# An antibody Fv against a MafI family immunity protein

The target is a MafI family immunity protein from Demequina activiva. Its site is largely helical and rich in acidic side chains.

Target sequence: MMATPDFEEIRGRVRGLLIALGPILSSDEAGEVDELLEHAELGEGLRTLAWLIVEEEKVVAPADIREIESLAVRMGIVDELPPGLSQYGVDDG

Starting Fv: VH: QVQLQESGPGLVKPSQTLSLTCTVSAYSSSSKYQWNWIRQHPGKGLEWIGYITSGGRTYYNPSLKSRVTISRDTSKNQFSLKLSSVTAADTAVYYCARHSIASGSMSWGQGTTLTVSS VL: DIQMTQSPSSLSASVGDRVTITCRASQNISSDLAWYQQKPGKVPKPLIYSASNLDSGVPSRFSGSGSGTDFTLTISSLQPEDVATYFCHQYYSRLRTFGAGTKLELK

Here is the predicted structure of the unmutated complex.
Amino acid sequence: MMATPDFEEIRGRVRGLLIALGPILSSDEAGEVDELLEHAELGEGLRTLAWLIVEEEKVVAPADIREIESLAVRMGIVDELPPGLSQYGVDDG
Amino acid sequence: QVQLQESGPGLVKPSQTLSLTCTVSAYSSSSKYQWNWIRQHPGKGLEWIGYITSGGRTYYNPSLKSRVTISRDTSKNQFSLKLSSVTAADTAVYYCARHSIASGSMSWGQGTTLTVSS
Amino acid sequence: DIQMTQSPSSLSASVGDRVTITCRASQNISSDLAWYQQKPGKVPKPLIYSASNLDSGVPSRFSGSGSGTDFTLTISSLQPEDVATYFCHQYYSRLRTFGAGTKLELK
């Protein structure tokens, strides 16, 4: 049984990622992750977001990669992240 | 649960383009699925041809890349394979398959035999 | 390109025997390996995913182990319905590759 404040904090941080990644996600992609968050599937939501970045070859800010990795550690799902995720954290330039 | 079914001509002449379609009963545009084509030559093992992502990106076996196009039509719950300039070496059973990134499992179609013969 | 070397290419065993089939990857593939069973004229049936997880409905006599480059499929006590060809499949790379298969027959 997850504590309510911890659950809401994690959900809020994943939603923050969705907002930050809005310019590079399609509405269907963002909706898929949002639906998982609405149904309390926070781990699957984060995992889906990370796999979207890799499979669709999205280029994101390094800070967003770090946030994904930090949340994965917090949720105990680091081993479910796609290989090579950090390669998609690229600065402008 | 998901059911995949290949359809195509069965027989194709050398130098023609093979065209196969996979119809999916419970098609999902979910990002966790990869939509594969795989073939098996008579008495041989499995050869991966390629896949298309839910966002439309394609990845192909380098040995076939110059002749292969995989496409999708989400309005019809279908994805397709075109293989150009076929020879007798392309005679095989062709499978479509859905691979789940989430579980690592694969759901296979029924297979359709393609014979290249003059 | 990641090569999957599967051994043996064929083997014969008796009902009740412990059977071991191996797959070696040419580079580290973590645990992104699946095993399939294929009977003559049939579509491949998933057995194992992520190296060691049984797919739904697969009998518990099947097990998978390994990570990195060396992987094993084990049948703890061979049954007549296990006569088939077994394939490994790596999905670590986008460029998927399969082992050449192991044909398992009854003595």
């Amino acid at each position: 049984m997850m504590a309510t404040p911890d659950f809401e904090e994690i959900r809020g941080r994943v939603r923050g990622l969705l907002i930050a990644l809005g310019p590079i996600l399609s509405s269907d992609e963002a909706g898929e992750v949002d639906e998982l968050l609405e149904h309390a599937e926070l781990g699957e939501g984060l995992r889906t977001l990370a796999w979207l970045i890799v499979e669709e070859e999205k280029v994101v800010a390094p800070a967003d990669i770090r946030e994904i990795e930090s949340l994965a550690v917090r949720m105990g799902i680091v081993d479910e992240l796609p290989p090579g995720l950090s390669q998609y954290g690229v600065d402008d330039g | 649960q998901v059911q995949l079914q290949e359809s195509g001509p069965g027989l194709v002449k050398p130098s023609q383009t093979l065209s196969l379609t996979c119809t999916v009963s419970a098609y999902s545009s979910s990002s966790k699925y990869q939509w594969n084509w795989i073939r098996q030559h008579p008495g041989k093992g499995l050869e991966w041809i390629g896949y298309i992502t839910s966002g439309g990106r394609t990845y192909y076996n380098p040995s076939l890349k110059s002749r292969v196009t995989i496409s999708r039509d989400t309005s019809k719950n279908q994805f397709s394979l075109k293989l150009s300039s076929v020879t007798a070496a392309d005679t095989a059973v062709y499978y479509c398959a859905r691979h789940s990134i989430a579980s690592g499992s694969m759901s296979w179609g029924q297979g359709t035999t393609l014979t290249v013969s003059s | 390109d990641i090569q999957m070397t599967q051994s043996p290419s064929s083997l014969s065993a008796s009902v009740g025997d412990r059977v071991t089939i191996t797959c070696r990857a040419s580079q580290n593939i973590s645990s992104d390996l699946a095993w399939y069973q294929q009977k003559p004229g049939k579509v491949p049936k998933p057995l194992i995913y992520s190296a060691s997880n049984l797919d739904s409905g697969v009998p518990s006599r099947f097990s998978g182990s390994g990570s990195g480059t060396d992987f094993t499929l084990t049948i703890s006590s061979l049954q007549p319905e296990d006569v088939a060809t077994y394939f490994c499949h790596q999905y670590y790379s986008r460029l998927r590759t399969f082992g050449a298969g192991t044909k398992l027959e009854l003595k």

All structures and binding effects described here are computed, and none is measured. HC and LC mark the binder's heavy and light chains, each numbered sequentially; unprefixed residues belong to the target.

Initially, the first HC loop meets Glu32, the second binds Glu55 through Glu57, and the third reaches Arg47 and Trp51. The LC touches Val54 and Pro83. Each trial modifies the incumbent, the best design so far, and is compared with it.

## Trial 1: HC Gly55 to Ser, LC Arg94 to Lys

This pair is predicted to impair binding severely. In the incumbent, the HC Gly55 backbone hydrogen-bonds to Glu56, and LC Arg94 to the Val54 backbone. The variant cannot be placed reliably, so the cause is unresolved.

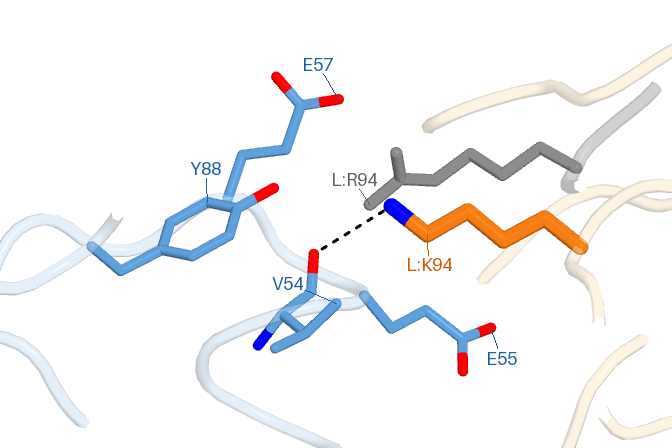
LC Arg94 to Lys near Val54 and Glu55, with the old side chain gray, the new orange and target residues blue. Throughout, dashed lines are the polar contacts of just the one model drawn; some don't hold up in repeat predictions, and the text doesn't count them.

## Trial 2: HC Gly55 to Ser, HC Tyr59 to Arg, HC His99 to Tyr

The modelled interface deteriorates sharply. HC Tyr59 normally hydrogen-bonds to Glu57 and the Glu55 backbone, while HC His99 makes no stable contact. Arginine might seem suited to these acids, but no dependable pose emerges.

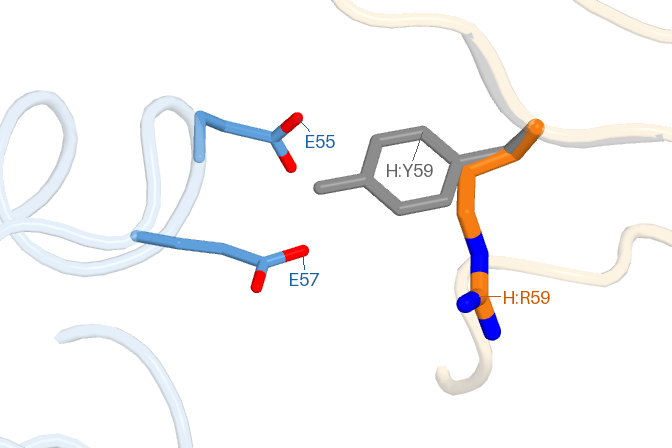
HC Tyr59 to Arg, overlaid on the earlier pose beside Glu55 and Glu57.

## Trial 3: HC Tyr51 to Leu, HC Tyr59 to His

Predicted binding is greatly impaired. Both tyrosines hydrogen-bond to Glu55, which leucine's side chain cannot do. That may contribute, though the variant's placement is uncertain.

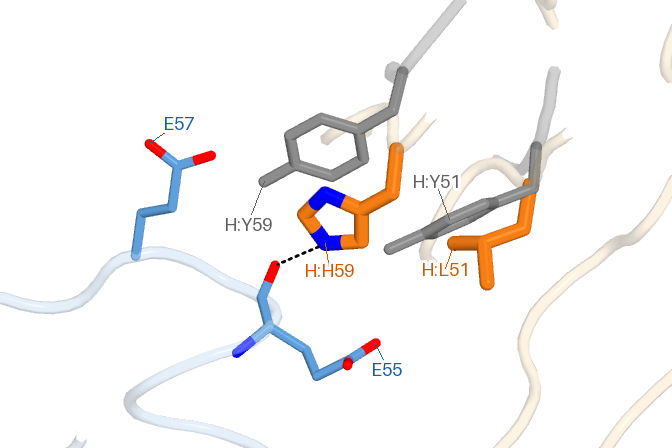
HC Tyr51 to Leu and HC Tyr59 to His beside Glu55 and Glu57.

## Trial 4: HC Ser30 to Phe, LC Tyr92 to Pro

Here the modelled interface deteriorates badly. The substitutions remove a hydroxyl bonded to Glu32 and a ring resting against Pro83. Without a trustworthy pose, neither can be singled out.

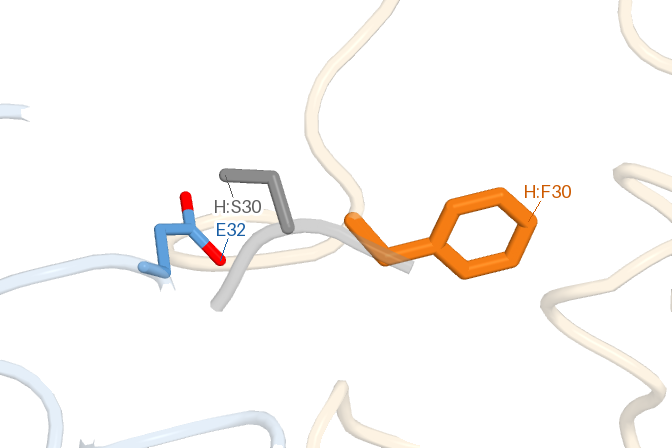
HC Ser30 to Phe beside Glu32.

## Trial 5: HC Ser31 to Lys, HC Thr53 to Tyr

These substitutions are predicted to impair binding heavily. The small original residues hydrogen-bond to Glu32 and Glu56, respectively. Larger replacements may crowd them, but there is no reliable structure to check.

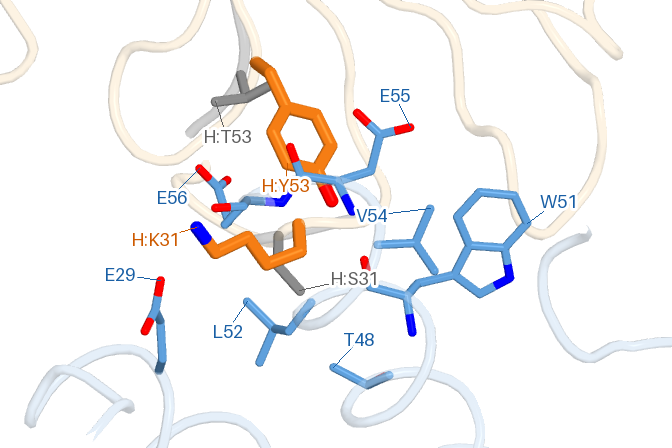
HC Ser31 to Lys and HC Thr53 to Tyr, overlaid on the earlier pose near Glu29, Leu52 and Glu56.

## Trial 6: HC Arg57 to Lys, HC Tyr59 to His, LC Asp32 to Leu

The modelled interface improves, and all three substitutions carry forward. HC Lys57 keeps the Glu57 salt bridge but loses arginine's bond to the Glu56 backbone. HC His59 only grazes the tyrosine's former partners. LC Leu32 settles against Trp51 and Glu80, where aspartate had no steady contact. Trading a negative charge for packing near an acidic surface plausibly helps, though that change is not isolated.

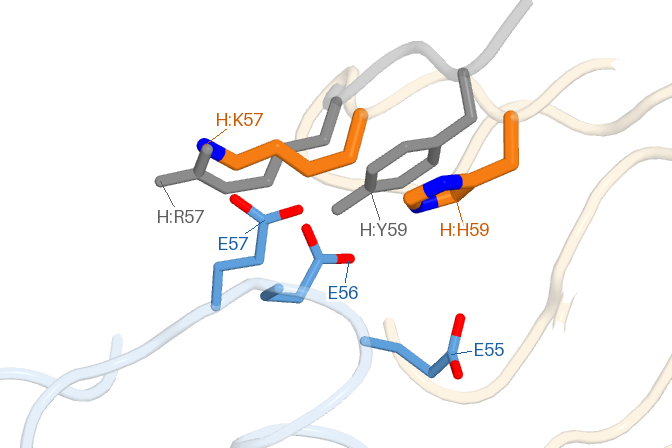
HC Arg57 to Lys and HC Tyr59 to His beside Glu55, Glu56 and Glu57.

## Trial 7: HC Ser31 to Arg, HC Gly55 to Tyr, LC Ser30 to Tyr

The combination is predicted to impair binding greatly. Bulky residues replace small ones facing Glu32, Glu56 and, loosely, Asp79. Crowding is possible, but the pose is too uncertain to tell.

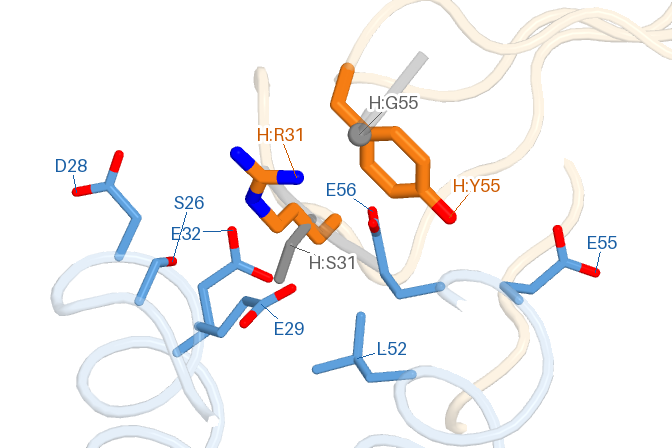
HC Ser31 to Arg and HC Gly55 to Tyr near Glu29, Glu32 and Glu56.

## Trial 8: LC Tyr92 to Met, LC Arg94 to Leu

The modelled interface deteriorates steeply. LC Met92 lies against Asp79 instead of Pro83, and LC Leu94 exchanges the Val54 backbone bond for packing against Trp51 and Glu55. HC Ser31 also loses its bonds to Glu32. A new salt bridge from LC Arg96 to Glu55 apparently cannot compensate.

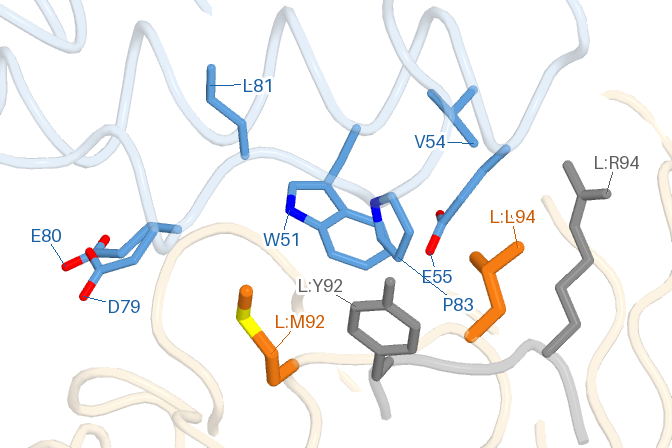
LC Tyr92 to Met and LC Arg94 to Leu near Trp51, Glu55, Asp79 and Pro83.

## Trial 9: HC Ser31 to Ala, HC Ser103 to Asn

This pair is predicted to improve binding and joins the incumbent. HC Ala31 stays against Glu29 but gives up the Glu32 hydrogen bonds. HC Asn103 brushes Glu44 and Arg47, where serine had no stable contact. The benefit may arise elsewhere, as LC Ser31 and LC Ser67 gain hydrogen bonds to Asp79.

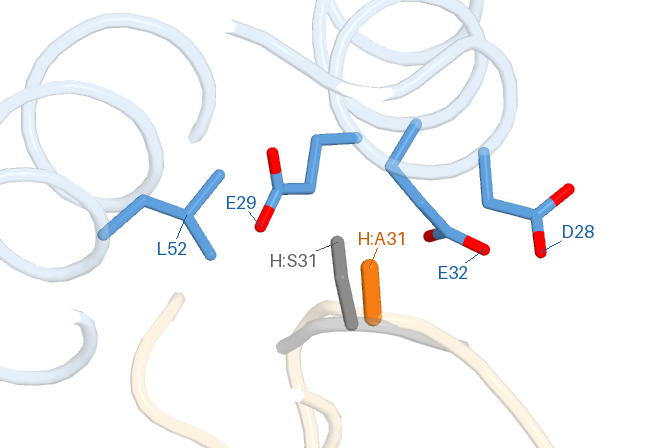
HC Ser31 to Ala near Asp28, Glu29 and Glu32.

## Trial 10: HC Tyr51 to His, HC Ile101 to His

With both histidines the modelled interface improves, and they are kept. HC His51 preserves the hydrogen bond to Glu55. HC His101 retains isoleucine's Trp51 packing and adds its own Glu55 bond, while HC Gln34 loses one. The backbones of HC Ala31 and HC Lys32 now bond to Glu32. A ring that both packs and donates a hydrogen bond plausibly suits a tryptophan beside a glutamate, although credit belongs to the pair.

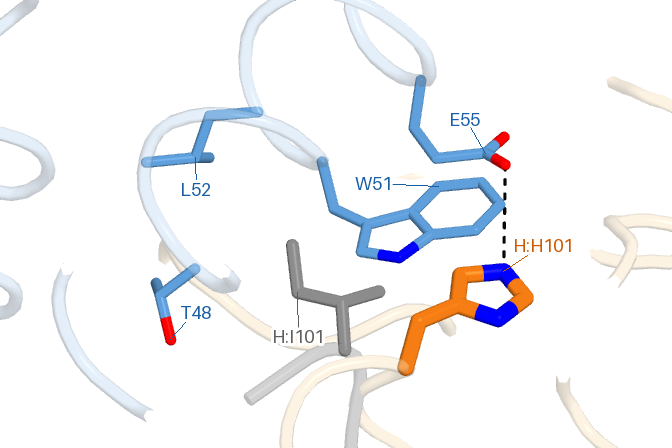
HC Ile101 to His near Trp51, Leu52 and Glu55.

## Trial 11: HC Ala31 to Phe, LC Arg94 to Leu

Predicted binding is severely impaired. HC Phe31 adds packing against Glu32 and Leu52, but LC Leu94 cannot keep the Glu55 salt bridge that arginine makes in this incumbent. HC His51 also loses its Glu55 bond. These polar losses may outweigh the gains, even with LC Arg96 bridging to Glu55.

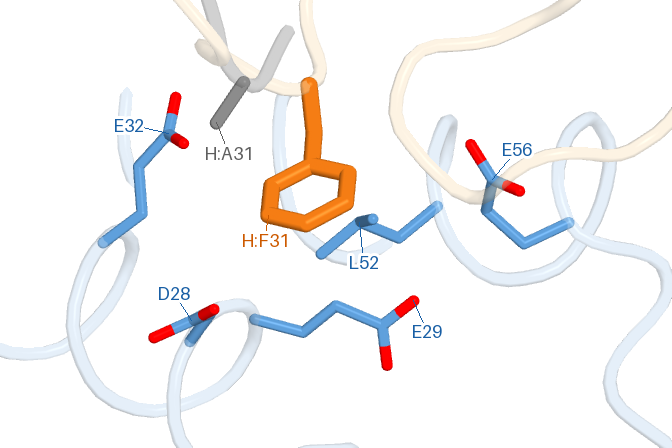
HC Ala31 to Phe near Glu29, Glu32 and Leu52, with the old binder overlaid on the new pose.

## Trial 12: HC Asn103 to Ser, LC Tyr92 to Trp

Predicted binding is essentially unchanged, so the incumbent stays. HC Ser103 hydrogen-bonds to Glu44, which asparagine only skims. LC Trp92 keeps the Pro83 packing and adds a bond to the Asp79 backbone. The contacts do not explain why these additions bring no benefit.

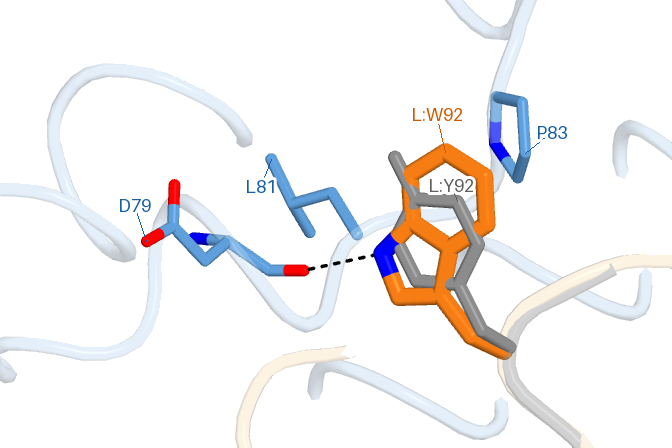
LC Tyr92 to Trp beside Asp79, Leu81 and Pro83.

## Trial 13: HC Gly55 to Asp, LC Tyr91 to Phe

The modelled interface deteriorates greatly, and the pose changes. HC Asp55 keeps the backbone bond to Glu56 and pairs with Lys58, but sits near Glu29 and Glu56, suggesting charge repulsion. LC Phe91 loses tyrosine's faint Trp51 contact.

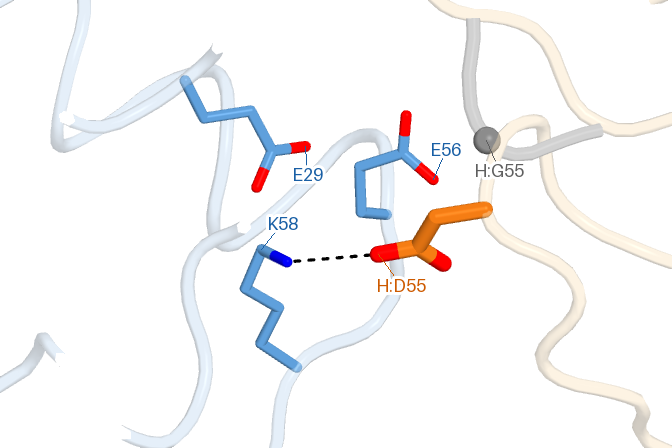
HC Gly55 to Asp among Glu29, Glu56 and Lys58.

## Trial 14: HC Lys32 to Glu, LC Leu32 to Ile, LC Tyr92 to Asn

Together these are predicted to impair binding. HC Glu32 still meets Thr48 but loses the backbone bond to the target's Glu32. LC Ile32 contacts Trp51 instead of Glu80, and LC Asn92 remains against Pro83. Adding negative charge near an acidic site is a plausible cause.

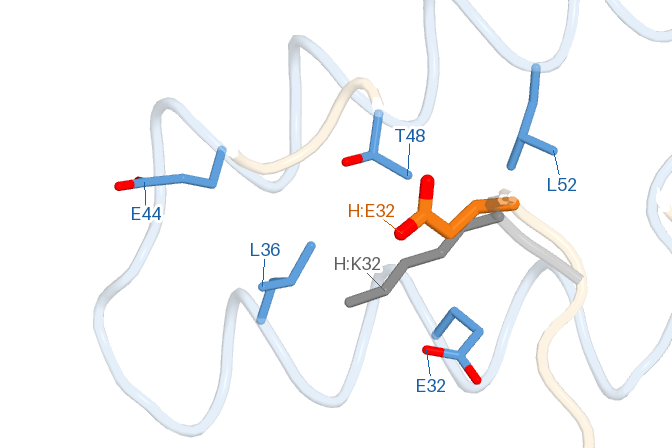
HC Lys32 to Glu near target Glu32, Thr48 and Leu52.

## Trial 15: HC Ala102 to Leu, LC Tyr92 to Asn

A large deterioration of the modelled interface follows. HC Ala102 nestles against Arg47 and Thr48, its backbone bonded to Arg47, whereas leucine scarcely touches either. Since LC Asn92 retains the Pro83 contact, poor fit of the larger leucine seems the likelier explanation.

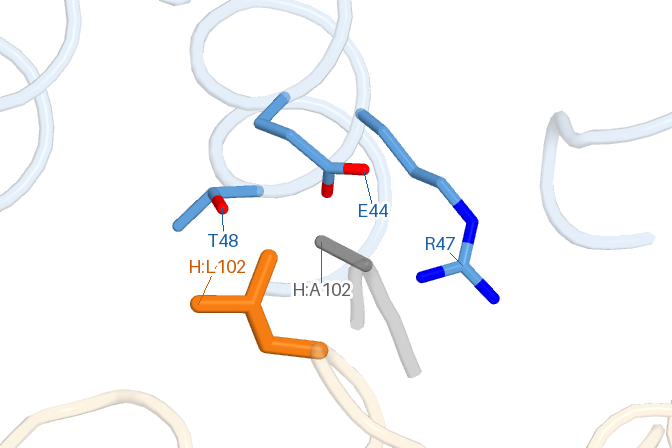
HC Ala102 to Leu beside Glu44, Arg47 and Thr48.

## Trial 16: HC His51 to Lys, HC Thr53 to Ile, LC Tyr91 to Phe

This set is predicted to impair binding sharply. HC Lys51 turns the Glu55 hydrogen bond into a salt bridge, and LC Phe91 remains peripheral. HC Ile53 keeps threonine's packing but lacks its hydroxyl bond to Glu56, and HC Ser54 loses its bond there too. Leaving Glu56 less well paired may be the cost.

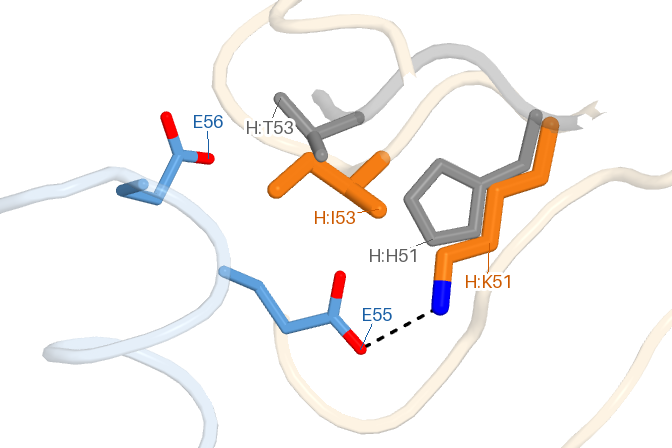
HC His51 to Lys and HC Thr53 to Ile beside Glu55 and Glu56.

## Trial 17: HC Ala31 to Gly, LC Ser93 to Trp, LC Arg94 to Gly

The modelled interface deteriorates severely as the pose shifts. HC Gly31 lets go of Asp28, Glu29 and Glu32, and LC Gly94 abandons Glu55. LC Trp93 merely swaps glancing contacts with Trp51 and Pro83 for one with Tyr88. The glycines probably remove support and loosen their loops.

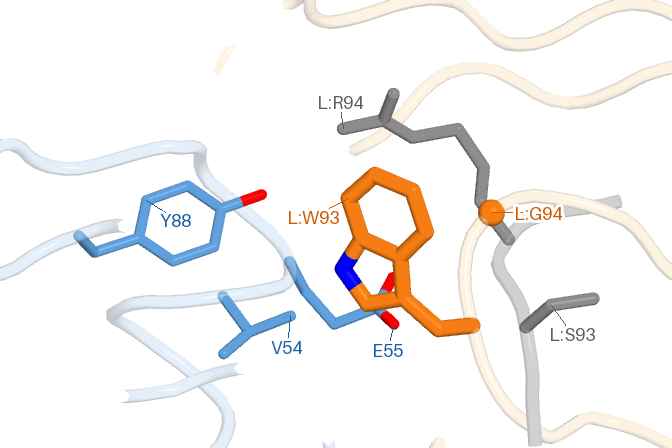
LC Ser93 to Trp and LC Arg94 to Gly near Glu55 and Tyr88, with the old binder overlaid on the new pose.

## Trial 18: HC Thr53 to Ser, HC Lys57 to Arg, LC Leu32 to Asn

These changes are predicted to impair binding greatly. HC Ser53 keeps the Glu56 hydrogen bond without threonine's packing, and LC Asn32 leaves Glu80. HC Arg57 retains the Glu57 salt bridge and regains a bond to the Glu56 backbone, so lost packing is the more plausible cause.

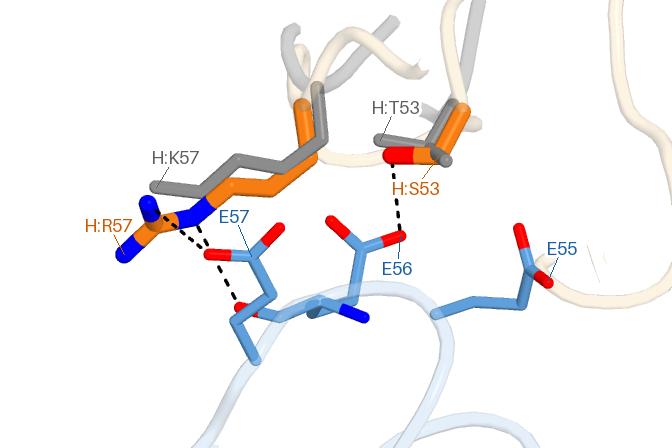
HC Thr53 to Ser and HC Lys57 to Arg beside Glu55, Glu56 and Glu57.

## The final design

The trial 10 design is best overall, with predicted binding far better than the start. It carries HC Ala31, HC His51, HC Lys57, HC His59, HC His101, HC Asn103 and LC Leu32.

Final Fv: VH: QVQLQESGPGLVKPSQTLSLTCTVSAYSSSAKYQWNWIRQHPGKGLEWIGHITSGGKTHYNPSLKSRVTISRDTSKNQFSLKLSSVTAADTAVYYCARHSHANGSMSWGQGTTLTVSS VL: DIQMTQSPSSLSASVGDRVTITCRASQNISSLLAWYQQKPGKVPKPLIYSASNLDSGVPSRFSGSGSGTDFTLTISSLQPEDVATYFCHQYYSRLRTFGAGTKLELK

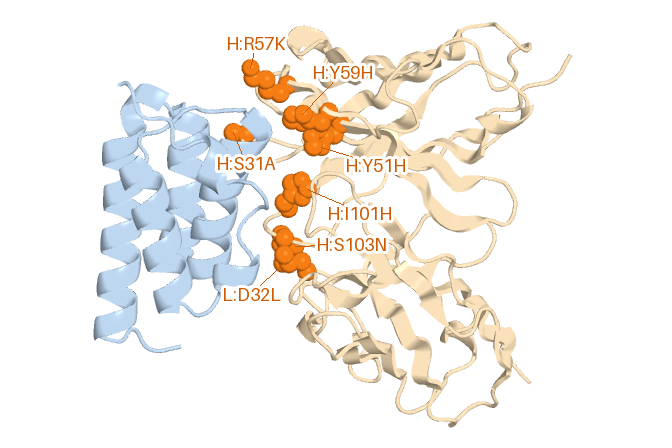
The final complex, with the target pale blue, the binder pale orange and substituted side chains as orange spheres.

## What this target wants

The predictions favor hydrogen-bond donors and well-placed positive charges around Glu55 through Glu57. HC His51, HC His59, HC His101 and LC Arg94 engage Glu55, HC Thr53 and the adjoining backbone hold Glu56, and HC Lys57 pairs with Glu57.

Around this core, they favor small residues at HC positions 31, 55 and 102, whose backbones bond to the target. Packing comes from HC His101 on Trp51, LC Leu32 on Glu80, and an aromatic ring at LC position 92 on Pro83.

They disfavor added acids, bulk at those small positions, and replacement of LC Arg94 or HC Thr53. Extra positive charge is no guarantee of predicted improvement. Because every trial combines substitutions, these single-position preferences remain inferences.